# Fitting an antibody Fv to a DUF6922 domain-containing protein

This site on a DUF6922 domain-containing protein poses a mixed chemical problem. Tryptophans in loops sit among acidic and basic side chains, so a binder has to cover aromatic surface while accommodating both kinds of charge.

Target sequence: MDLTLRPNLFWDVDVQTIDLQKHKTSVIERIVTRGRWTEFLEILQFYGKPTVKEVMLNARWLDKRTLAFCSAIFNTPSSEFRCYKLAQLNPEHWDY

Starting Fv: VH: EVTLKESGPALVKPTQTLTLTCTFSGFSLDNPTLAIGWIRQPPGKALEWLANINDEDFEQYNPSLKNRLTISKDTSKNQVVLTMTNMDPVDTATYYCARLHEYSVDVWGQGTMVTVSS VL: DIQMTQSPSSLSASVGDRVTITCLASEDLDDQLAWYQQKPGKAPKLLIYAASNLQSGVPSRFSGSGSGTDYTLTISSLQPEDFATYYCQQNQNGRLTFGGGTKVEIK

Structure prediction before any mutation:
Amino acid sequence: MDLTLRPNLFWDVDVQTIDLQKHKTSVIERIVTRGRWTEFLEILQFYGKPTVKEVMLNARWLDKRTLAFCSAIFNTPSSEFRCYKLAQLNPEHWDY
Amino acid sequence: EVTLKESGPALVKPTQTLTLTCTFSGFSLDNPTLAIGWIRQPPGKALEWLANINDEDFEQYNPSLKNRLTISKDTSKNQVVLTMTNMDPVDTATYYCARLHEYSVDVWGQGTMVTVSS
Amino acid sequence: DIQMTQSPSSLSASVGDRVTITCLASEDLDDQLAWYQQKPGKAPKLLIYAASNLQSGVPSRFSGSGSGTDYTLTISSLQPEDFATYYCQQNQNGRLTFGGGTKVEIK
């Protein structure tokens, strides 16, 4: 199964330079945060649910909607996420 | 409040290396929708993009200048650093730190004037 | 590299005039184009992002339009504070290009 990356999810890099294994953290985070539901299902098949969960647990920053989604889909309290713990240490973490 | 502040020398001699630091506050650069970059403007001339760096340390450089530029960040210090080698009088400009939100620059620093002269 | 041709390079107008500035790209930008206003001695200020979206706090007399390679900034009724230089900007894959600028002067 191949994984196709939409260029408009990656305003800051050339998708042709992305290595799906080397840069899996960036790919997973971008698709979980900004991708379509069908794209989310594709990365679950391509990387495996445990890998996707591990990446999202260790993400340094997630917007509140994405954190809530990950908490629900992985049946994991928000407080176990790294981004949540970092936000407790820095009140400006969620400011935009 | 979001702030970007440039610091570095106002005067550099030809052939020297310029180092500029952008200190930012009010947001997290771990946010993948944001990047920090540098844009310069020679007196009376148009804006010219130099470099940017995102949350995952992907670096992009203006191709005409890439051999002279290095961008790096230290998230623990809220700093992004630009280094430009082999300065020449044509590099005299105001240098801006810039925050990109996705495709556009939504916050600009006040700018710092760098003069390259003997 | 994408080249951005901005026209005119300068124009003179009166308060109340409708002002139109154009930006032509060498390639399709897929609406990833922004407009900035810059007053002398100041940093630029974002007006329009993604071709037609008004940045928060920007007066509604500013509007952006166009698609593909051709984009336009319109000021529907020029005000005294609008005399400035305007720049368009594209971003493809994190690489930014600015237009040459359009200076809007009082007639």
């Amino acid at each position: 199964m191949d994984l196709t990356l939409r260029p408009n999810l990656f305003w800051d890099v050339d998708v042709q330079t992305i290595d799906l294994q080397k840069h899996k953290t960036s790919v997973i985070e971008r698709i979980v945060t900004r991708g379509r539901w069908t794209e989310f299902l594709e990365i679950l098949q391509f990387y495996g649910k445990p890998t996707v969960k591990e990446v999202m647990l260790n993400a340094r920053w997630l917007d509140k909607r994405t954190l809530a989604f990950c908490s629900a889909i992985f049946n994991t309290p928000s407080s176990e996420f790294r981004c949540y713990k970092l936000a407790q240490l820095n009140p400006e973490h969620w400011d935009y | 409040e979001v702030t970007l502040k440039e610091s570095g020398p106002a005067l550099v001699k030809p052939t020297q290396t310029l180092t500029l630091t952008c200190t930012f506050s009010g947001f997290s650069l771990d946010n993948p929708t944001l990047a920090i970059g540098w844009i310069r403007q020679p007196p009376g001339k148009a804006l010219e993009w130099l470099a940017n760096i995102n949350d995952e340390d992907f670096e992009q450089y203006n191709p005409s200048l890439k051999n002279r530029l290095t961008i790096s960040k230290d998230t623990s210090k809220n700093q992004v650093v630009l280094t430009m080698t082999n300065m020449d009088p044509v590099d005299t400009a105001t240098y801006y730190c810039a925050r990109l939100h996705e495709y556009s620059v939504d916050v600009w620093g006040q700018g710092t004037m760098v003069t390259v002269s003997s | 590299d994408i080249q951005m041709t901005q026209s005119p390079s300068s124009l003179s107008a009166s308060v109340g005039d409708r002002v139109t500035i154009t930006c032509l790209a060498s390639e399709d930008l897929d609406d990833q184009l922004a407009w900035y206003q810059q007053k002398p001695g100041k940093a630029p200020k974002l007006l329009i992002y993604a071709a037609s979206n008004l940045q928060s706090g920007v007066p509604s007399r500013f509007s952006g339009s166009g698609s593909g390679t051709d984009y336009t900034l319109t000021i529907s009724s020029l005000q005294p504070e609008d005399f400035a230089t305007y720049y368009c900007q594209q971003n493809q894959n994190g690489r930014l290009t600015f237009g040459g600028g359009t200076k809007v002067e009082i007639k």

The structures, and the effect of every edit, are inferred from computational predictions rather than measured. Numbering is sequential along each chain. Binder residues are labelled heavy or light, and all others belong to the target. Each variant is compared with the baseline, the best design so far, initially the starting Fv.

## Aspartate in place of heavy Ser28, isoleucine in place of heavy Thr33

These CDR-H1 edits are predicted to be damaging. In the baseline, heavy Ser28 grazes target Trp61 and His93, while heavy Thr33 rests against Trp11. The variant cannot be placed reliably on the target, so neither edit can be singled out, and both are dropped.

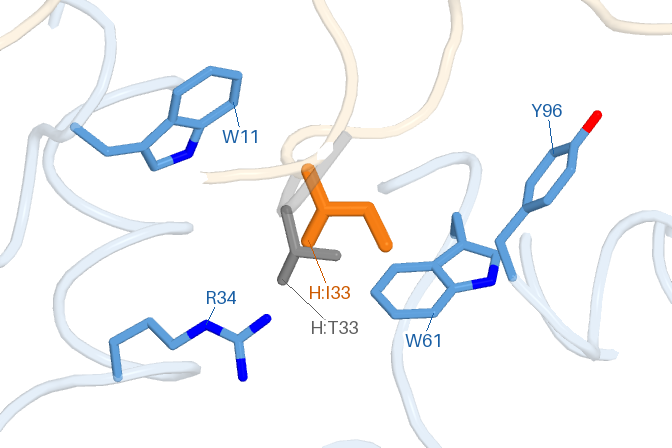
Isoleucine (orange) in place of heavy Thr33 (gray), with target Trp11, Arg34, Trp61 and Tyr96 in blue. These views use one predicted model apiece and draw its polar contacts as dashes; the description keeps to bonds found in a majority of the models.

## Valine in place of heavy Asp106

Computed binding goes down with this valine, and the binding geometry becomes uncertain. Heavy Asp106 has no persistent target partner, so contacts do not explain the loss. The aspartate, which stays, may help shape CDR-H3.

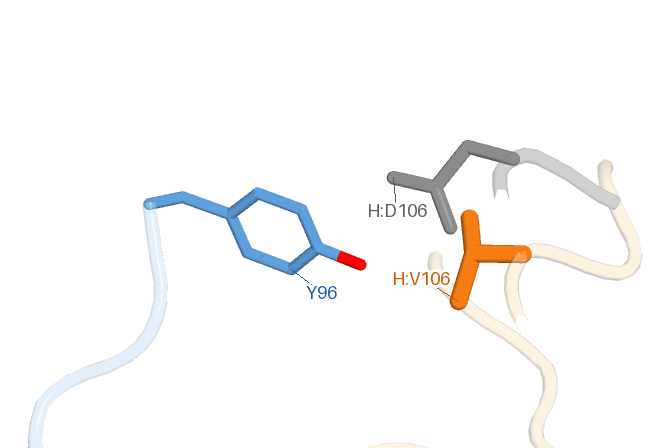
Valine in place of heavy Asp106, with target Tyr96.

## Valine in place of heavy Phe58

This CDR-H2 edit is predicted to be neutral. The phenylalanine lies against target Val13 and His23, whereas valine reaches only Val13. New contacts elsewhere, with Asn8 and the Trp11 backbone, may compensate. The baseline stands.

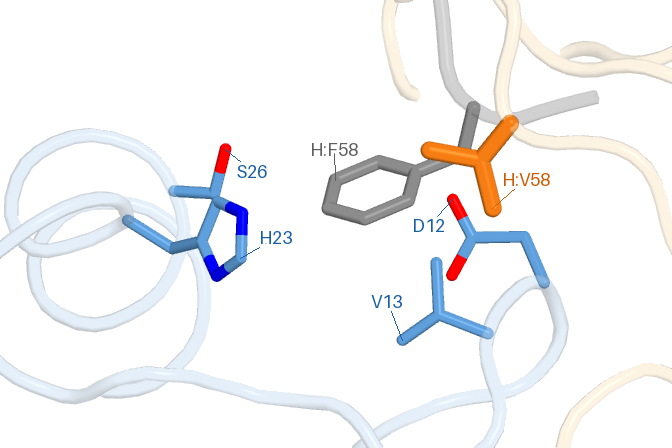
Valine in place of heavy Phe58, with target Asp12, Val13, His23 and Ser26.

## Tryptophan in place of heavy Phe58

Tryptophan also scores about level with the baseline. Its larger ring keeps target Val13 and His23 and adds Ile18 and Ser26, but covering more of this patch apparently brings little benefit. Phenylalanine is retained.

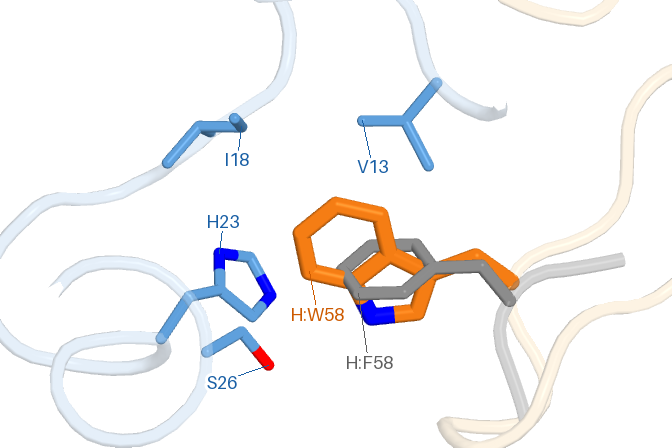
Tryptophan in place of heavy Phe58, with target Val13, Ile18, His23 and Ser26.

## Valine in place of heavy Gln60, isoleucine in place of heavy His101

This pair is computed to be unfavorable and is set aside. Heavy Gln60 in CDR-H2 skims target Asp12, Val13 and Asp14, and heavy His101 in CDR-H3 leans on Tyr96. Branched hydrocarbons may suit these partly polar surroundings poorly, but the variant gives no dependable complex in which to check.

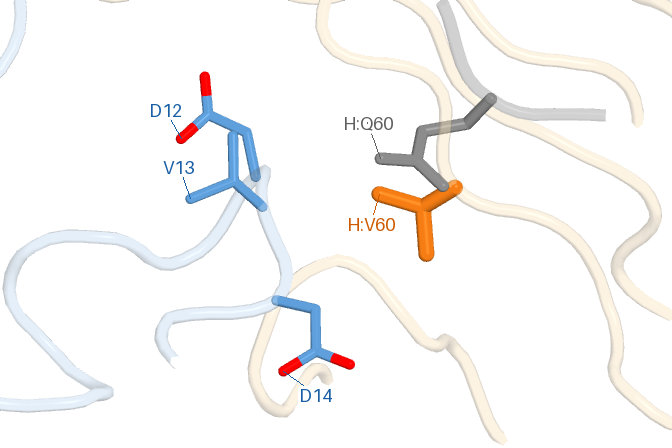
Valine in place of heavy Gln60, with target Asp12, Val13 and Asp14.

## Arginine in place of heavy Glu56, histidine in place of heavy Tyr103

Computed binding goes up sharply, and this variant becomes the baseline. In CDR-H2, heavy Glu56 holds a negative charge near target Glu29. Arginine removes that likely repulsion, although here it only brushes Thr25, Ser26 and Glu29.

In CDR-H3, histidine preserves the tyrosine's hydrogen bond to the Asn8 backbone and its contact with Trp11, and also nestles against Asn8. Light Asp30 gains a hydrogen bond to Asn8, and light Asn91 to the Trp11 backbone. Charge relief and a closer fit could both contribute, since the edits arrive together.

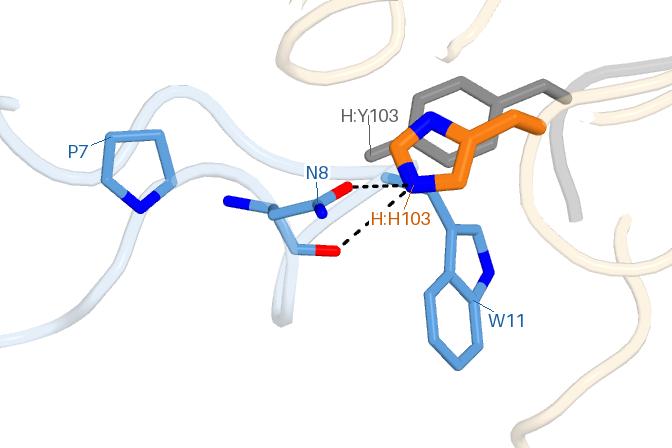
Histidine in place of heavy Tyr103, with target Pro7, Asn8 and Trp11.

## Threonine in place of heavy Ser28, serine in place of light Gly94

This variant scores below the baseline and is not kept. Threonine loses the glancing contacts of heavy Ser28 with target His93 and Asp95. In CDR-L3, light Gly94 hydrogen-bonds to Trp11, backbone to backbone. Its replacement bonds instead to the Phe10 and Val13 backbone, and light Asn93 leaves Asp14. Glycine may fit this loop better, though the heavy-chain edit could share responsibility.

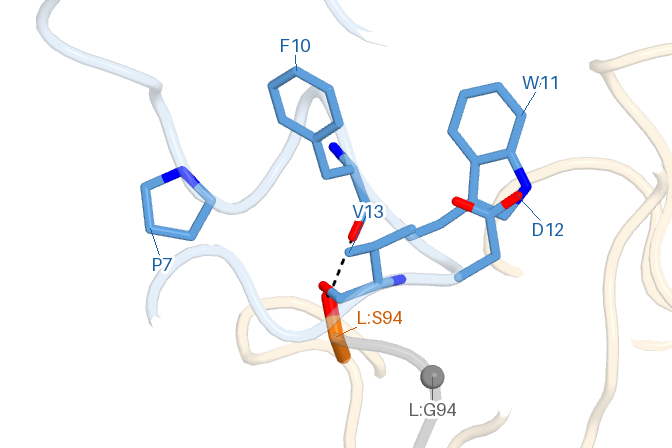
Serine in place of light Gly94, with target Phe10, Trp11 and Val13.

## Isoleucine in place of heavy Asn31, tyrosine in place of light Asn93

These edits are predicted to be tolerated without gain, so the baseline holds. Isoleucine in CDR-H1 meets target Trp61 as asparagine does, while tyrosine in CDR-L3 keeps Asp14 but gives up Val13. Changes elsewhere may cancel: among them, light Arg95 gains a salt bridge to Asp14, while light Gly94 loses its bond to Trp11.

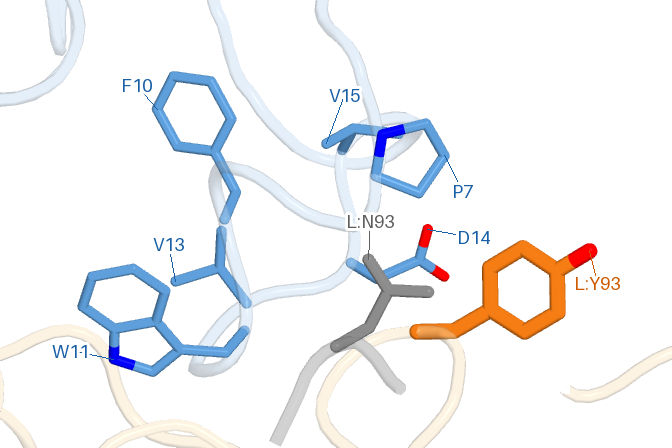
Tyrosine in place of light Asn93, with target Trp11, Val13 and Asp14.

## Tyrosine in place of heavy Asp55

This CDR-H2 edit is predicted to be advantageous and is carried forward. The aspartate sits near the acidic target residues Asp12 and Glu29, whereas tyrosine is uncharged and hydrogen-bonds to Glu29. Exchanging repulsion for a hydrogen bond plausibly explains the gain. Heavy Ala35 and heavy Leu100 also close onto Trp11, and the heavy Pro32 backbone bonds to Arg30, although heavy His101 leaves Tyr96.

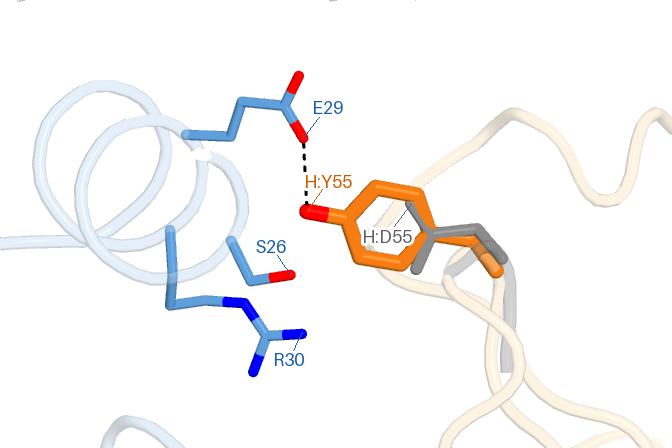
Tyrosine in place of heavy Asp55, with target Ser26, Glu29 and Arg30.

## Tyrosine in place of heavy Asn54, valine in place of heavy Leu100

The combination is predicted to be strongly deleterious and is discarded. Heavy Asn54 in CDR-H2 fits against target Asp12 and hydrogen-bonds to it, while heavy Leu100 in CDR-H3 touches Trp11. The variant docks differently, with tyrosine at Trp37 and Leu41 and valine lacking a stable partner. The ring may be too bulky for the original arrangement, the valine too short, or both.

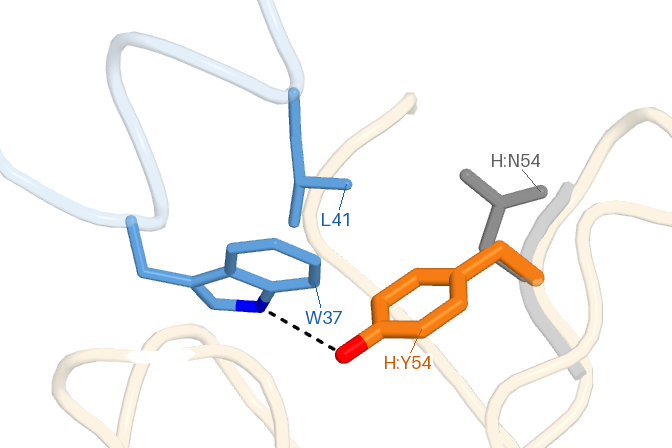
Tyrosine in place of heavy Asn54, with target Trp37 and Leu41 and the old binder superimposed on the new pose.

## Lysine in place of heavy Arg56

Computed binding is essentially unchanged with lysine. In the current baseline, heavy Arg56 forms a salt bridge with target Glu29, and lysine reproduces it. Charge therefore seems to matter more than shape here. Arginine stays.

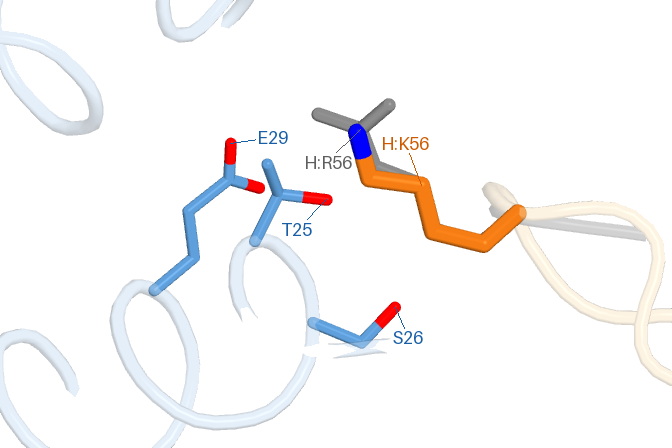
Lysine in place of heavy Arg56, with target Thr25, Ser26 and Glu29.

## Methionine in place of light Asn93

Methionine is predicted to be neutral and is not adopted. It maintains the contact with target Asp14 and extends to Pro7. Taken with the earlier tyrosine, this suggests a permissive position.

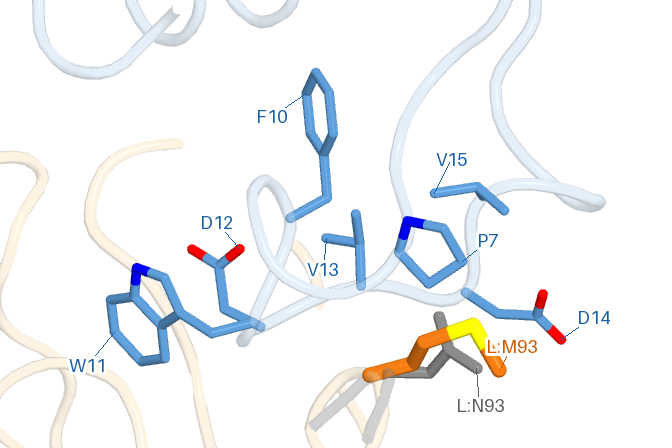
Methionine in place of light Asn93, with target Pro7 and Phe10 through Val15.

## Aspartate in place of both heavy Leu100 and heavy Glu102

This CDR-H3 variant scores far below the baseline, which is retained. Heavy Asp102 preserves the glutamate's contact with target Trp11 and its salt bridge to Arg34. Heavy Asp100, however, scarcely reaches Trp11, and heavy Ala35 loses that ring too, although heavy Thr33 moves onto it. Replacing hydrophobic cover with a carboxylate is a likely cost, but the shorter acid at heavy position 102 may also matter.

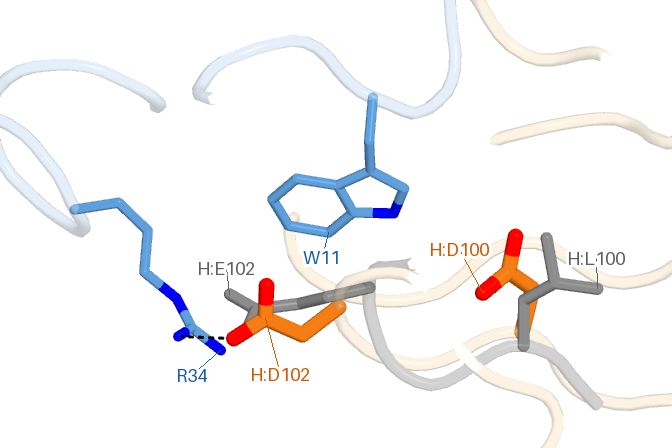
Aspartates in place of heavy Leu100 and heavy Glu102, with target Trp11 and Arg34.

## Leucine in place of heavy Pro32

This CDR-H1 edit is computed to be favorable and joins the baseline. Proline rests on target Trp61, whereas leucine lies along the helix at target Glu29, Arg30 and Thr33, keeping the backbone hydrogen bond to Arg30. Even charged and polar side chains offer nonpolar carbon, and leucine probably benefits from covering it. Heavy His101 also regains Tyr96.

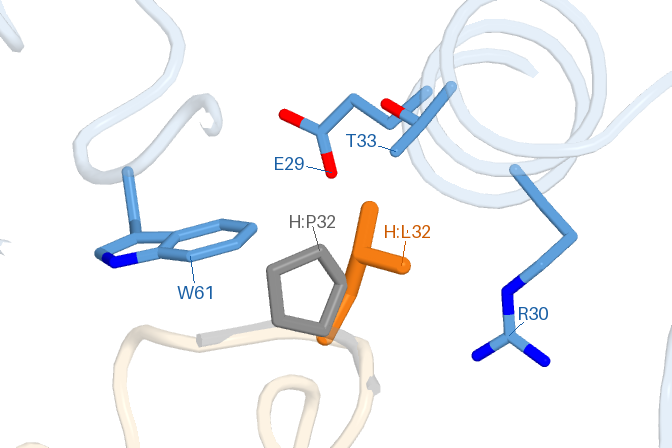
Leucine in place of heavy Pro32, with target Glu29, Arg30, Thr33 and Trp61.

## Tyrosine in place of heavy Leu32, glutamine in place of heavy Phe58

Together these edits are predicted to be damaging, and neither is kept. Tyrosine retains target Thr33 but trades Glu29 and Arg30 for Trp61, Leu62 and hydrogen bonding to Asp63. Glutamine holds Val13 but loses His23 and Ser26. Since valine is tolerated at heavy position 58 in an earlier background, the lost helix contacts of leucine are the likelier cause, though this is not isolated.

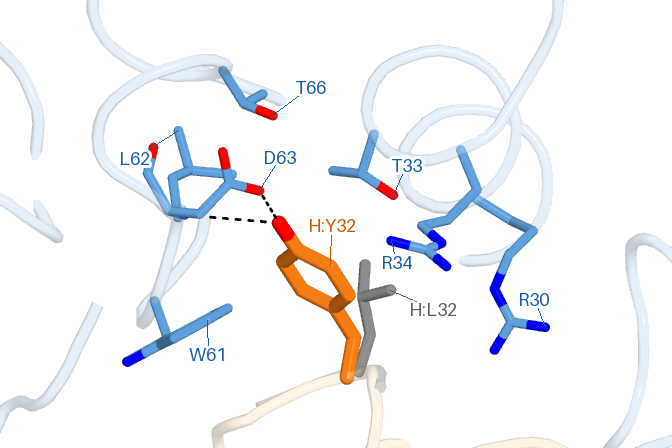
Tyrosine in place of heavy Leu32, with target Arg30, Thr33, Trp61, Leu62 and Asp63.

## The resulting design and what the target wants

The best design has leucine in place of heavy Pro32, tyrosine in place of heavy Asp55, arginine in place of heavy Glu56 and histidine in place of heavy Tyr103. Its predicted binding is far above that of the start, and its interface is confidently modelled.

Final Fv: VH: EVTLKESGPALVKPTQTLTLTCTFSGFSLDNLTLAIGWIRQPPGKALEWLANINYRDFEQYNPSLKNRLTISKDTSKNQVVLTMTNMDPVDTATYYCARLHEHSVDVWGQGTMVTVSS VL: DIQMTQSPSSLSASVGDRVTITCLASEDLDDQLAWYQQKPGKAPKLLIYAASNLQSGVPSRFSGSGSGTDYTLTISSLQPEDFATYYCQQNQNGRLTFGGGTKVEIK

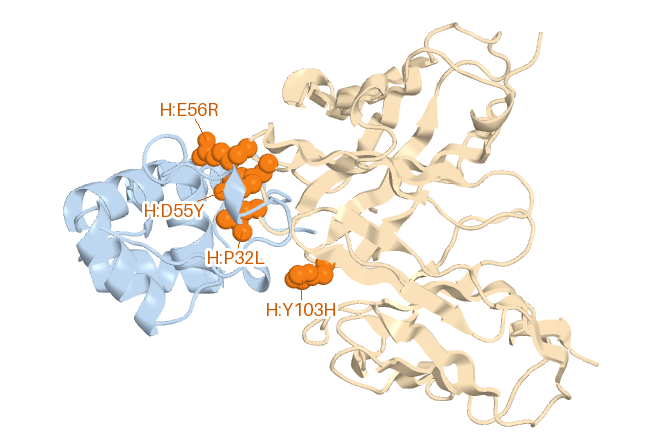
The final complex, with the target pale blue, the binder pale orange and the side chains that differ from the start as orange spheres.

The predictions favor enclosing target Trp11 with nonpolar heavy Ala35 and heavy Leu100, alongside heavy Glu102, which pairs with Arg34, and heavy His103, which bonds to the Asn8 backbone. Compact residues, light Gly94 and heavy Asn54, supply hydrogen bonds to Trp11 and Asp12. Along the Glu29 helix, the preference is for an aliphatic side chain at heavy position 32, a neutral hydrogen-bond donor at heavy 55 and a positive charge at heavy 56.

Heavy position 58 and light position 93 accept some variety with no predicted gain. The computed results argue against acids facing Glu29 and against valine in place of heavy Asp106. More tentatively, because those edits come in pairs, they also discourage shortening or charging heavy Leu100 and putting bulky rings at heavy positions 32 and 54.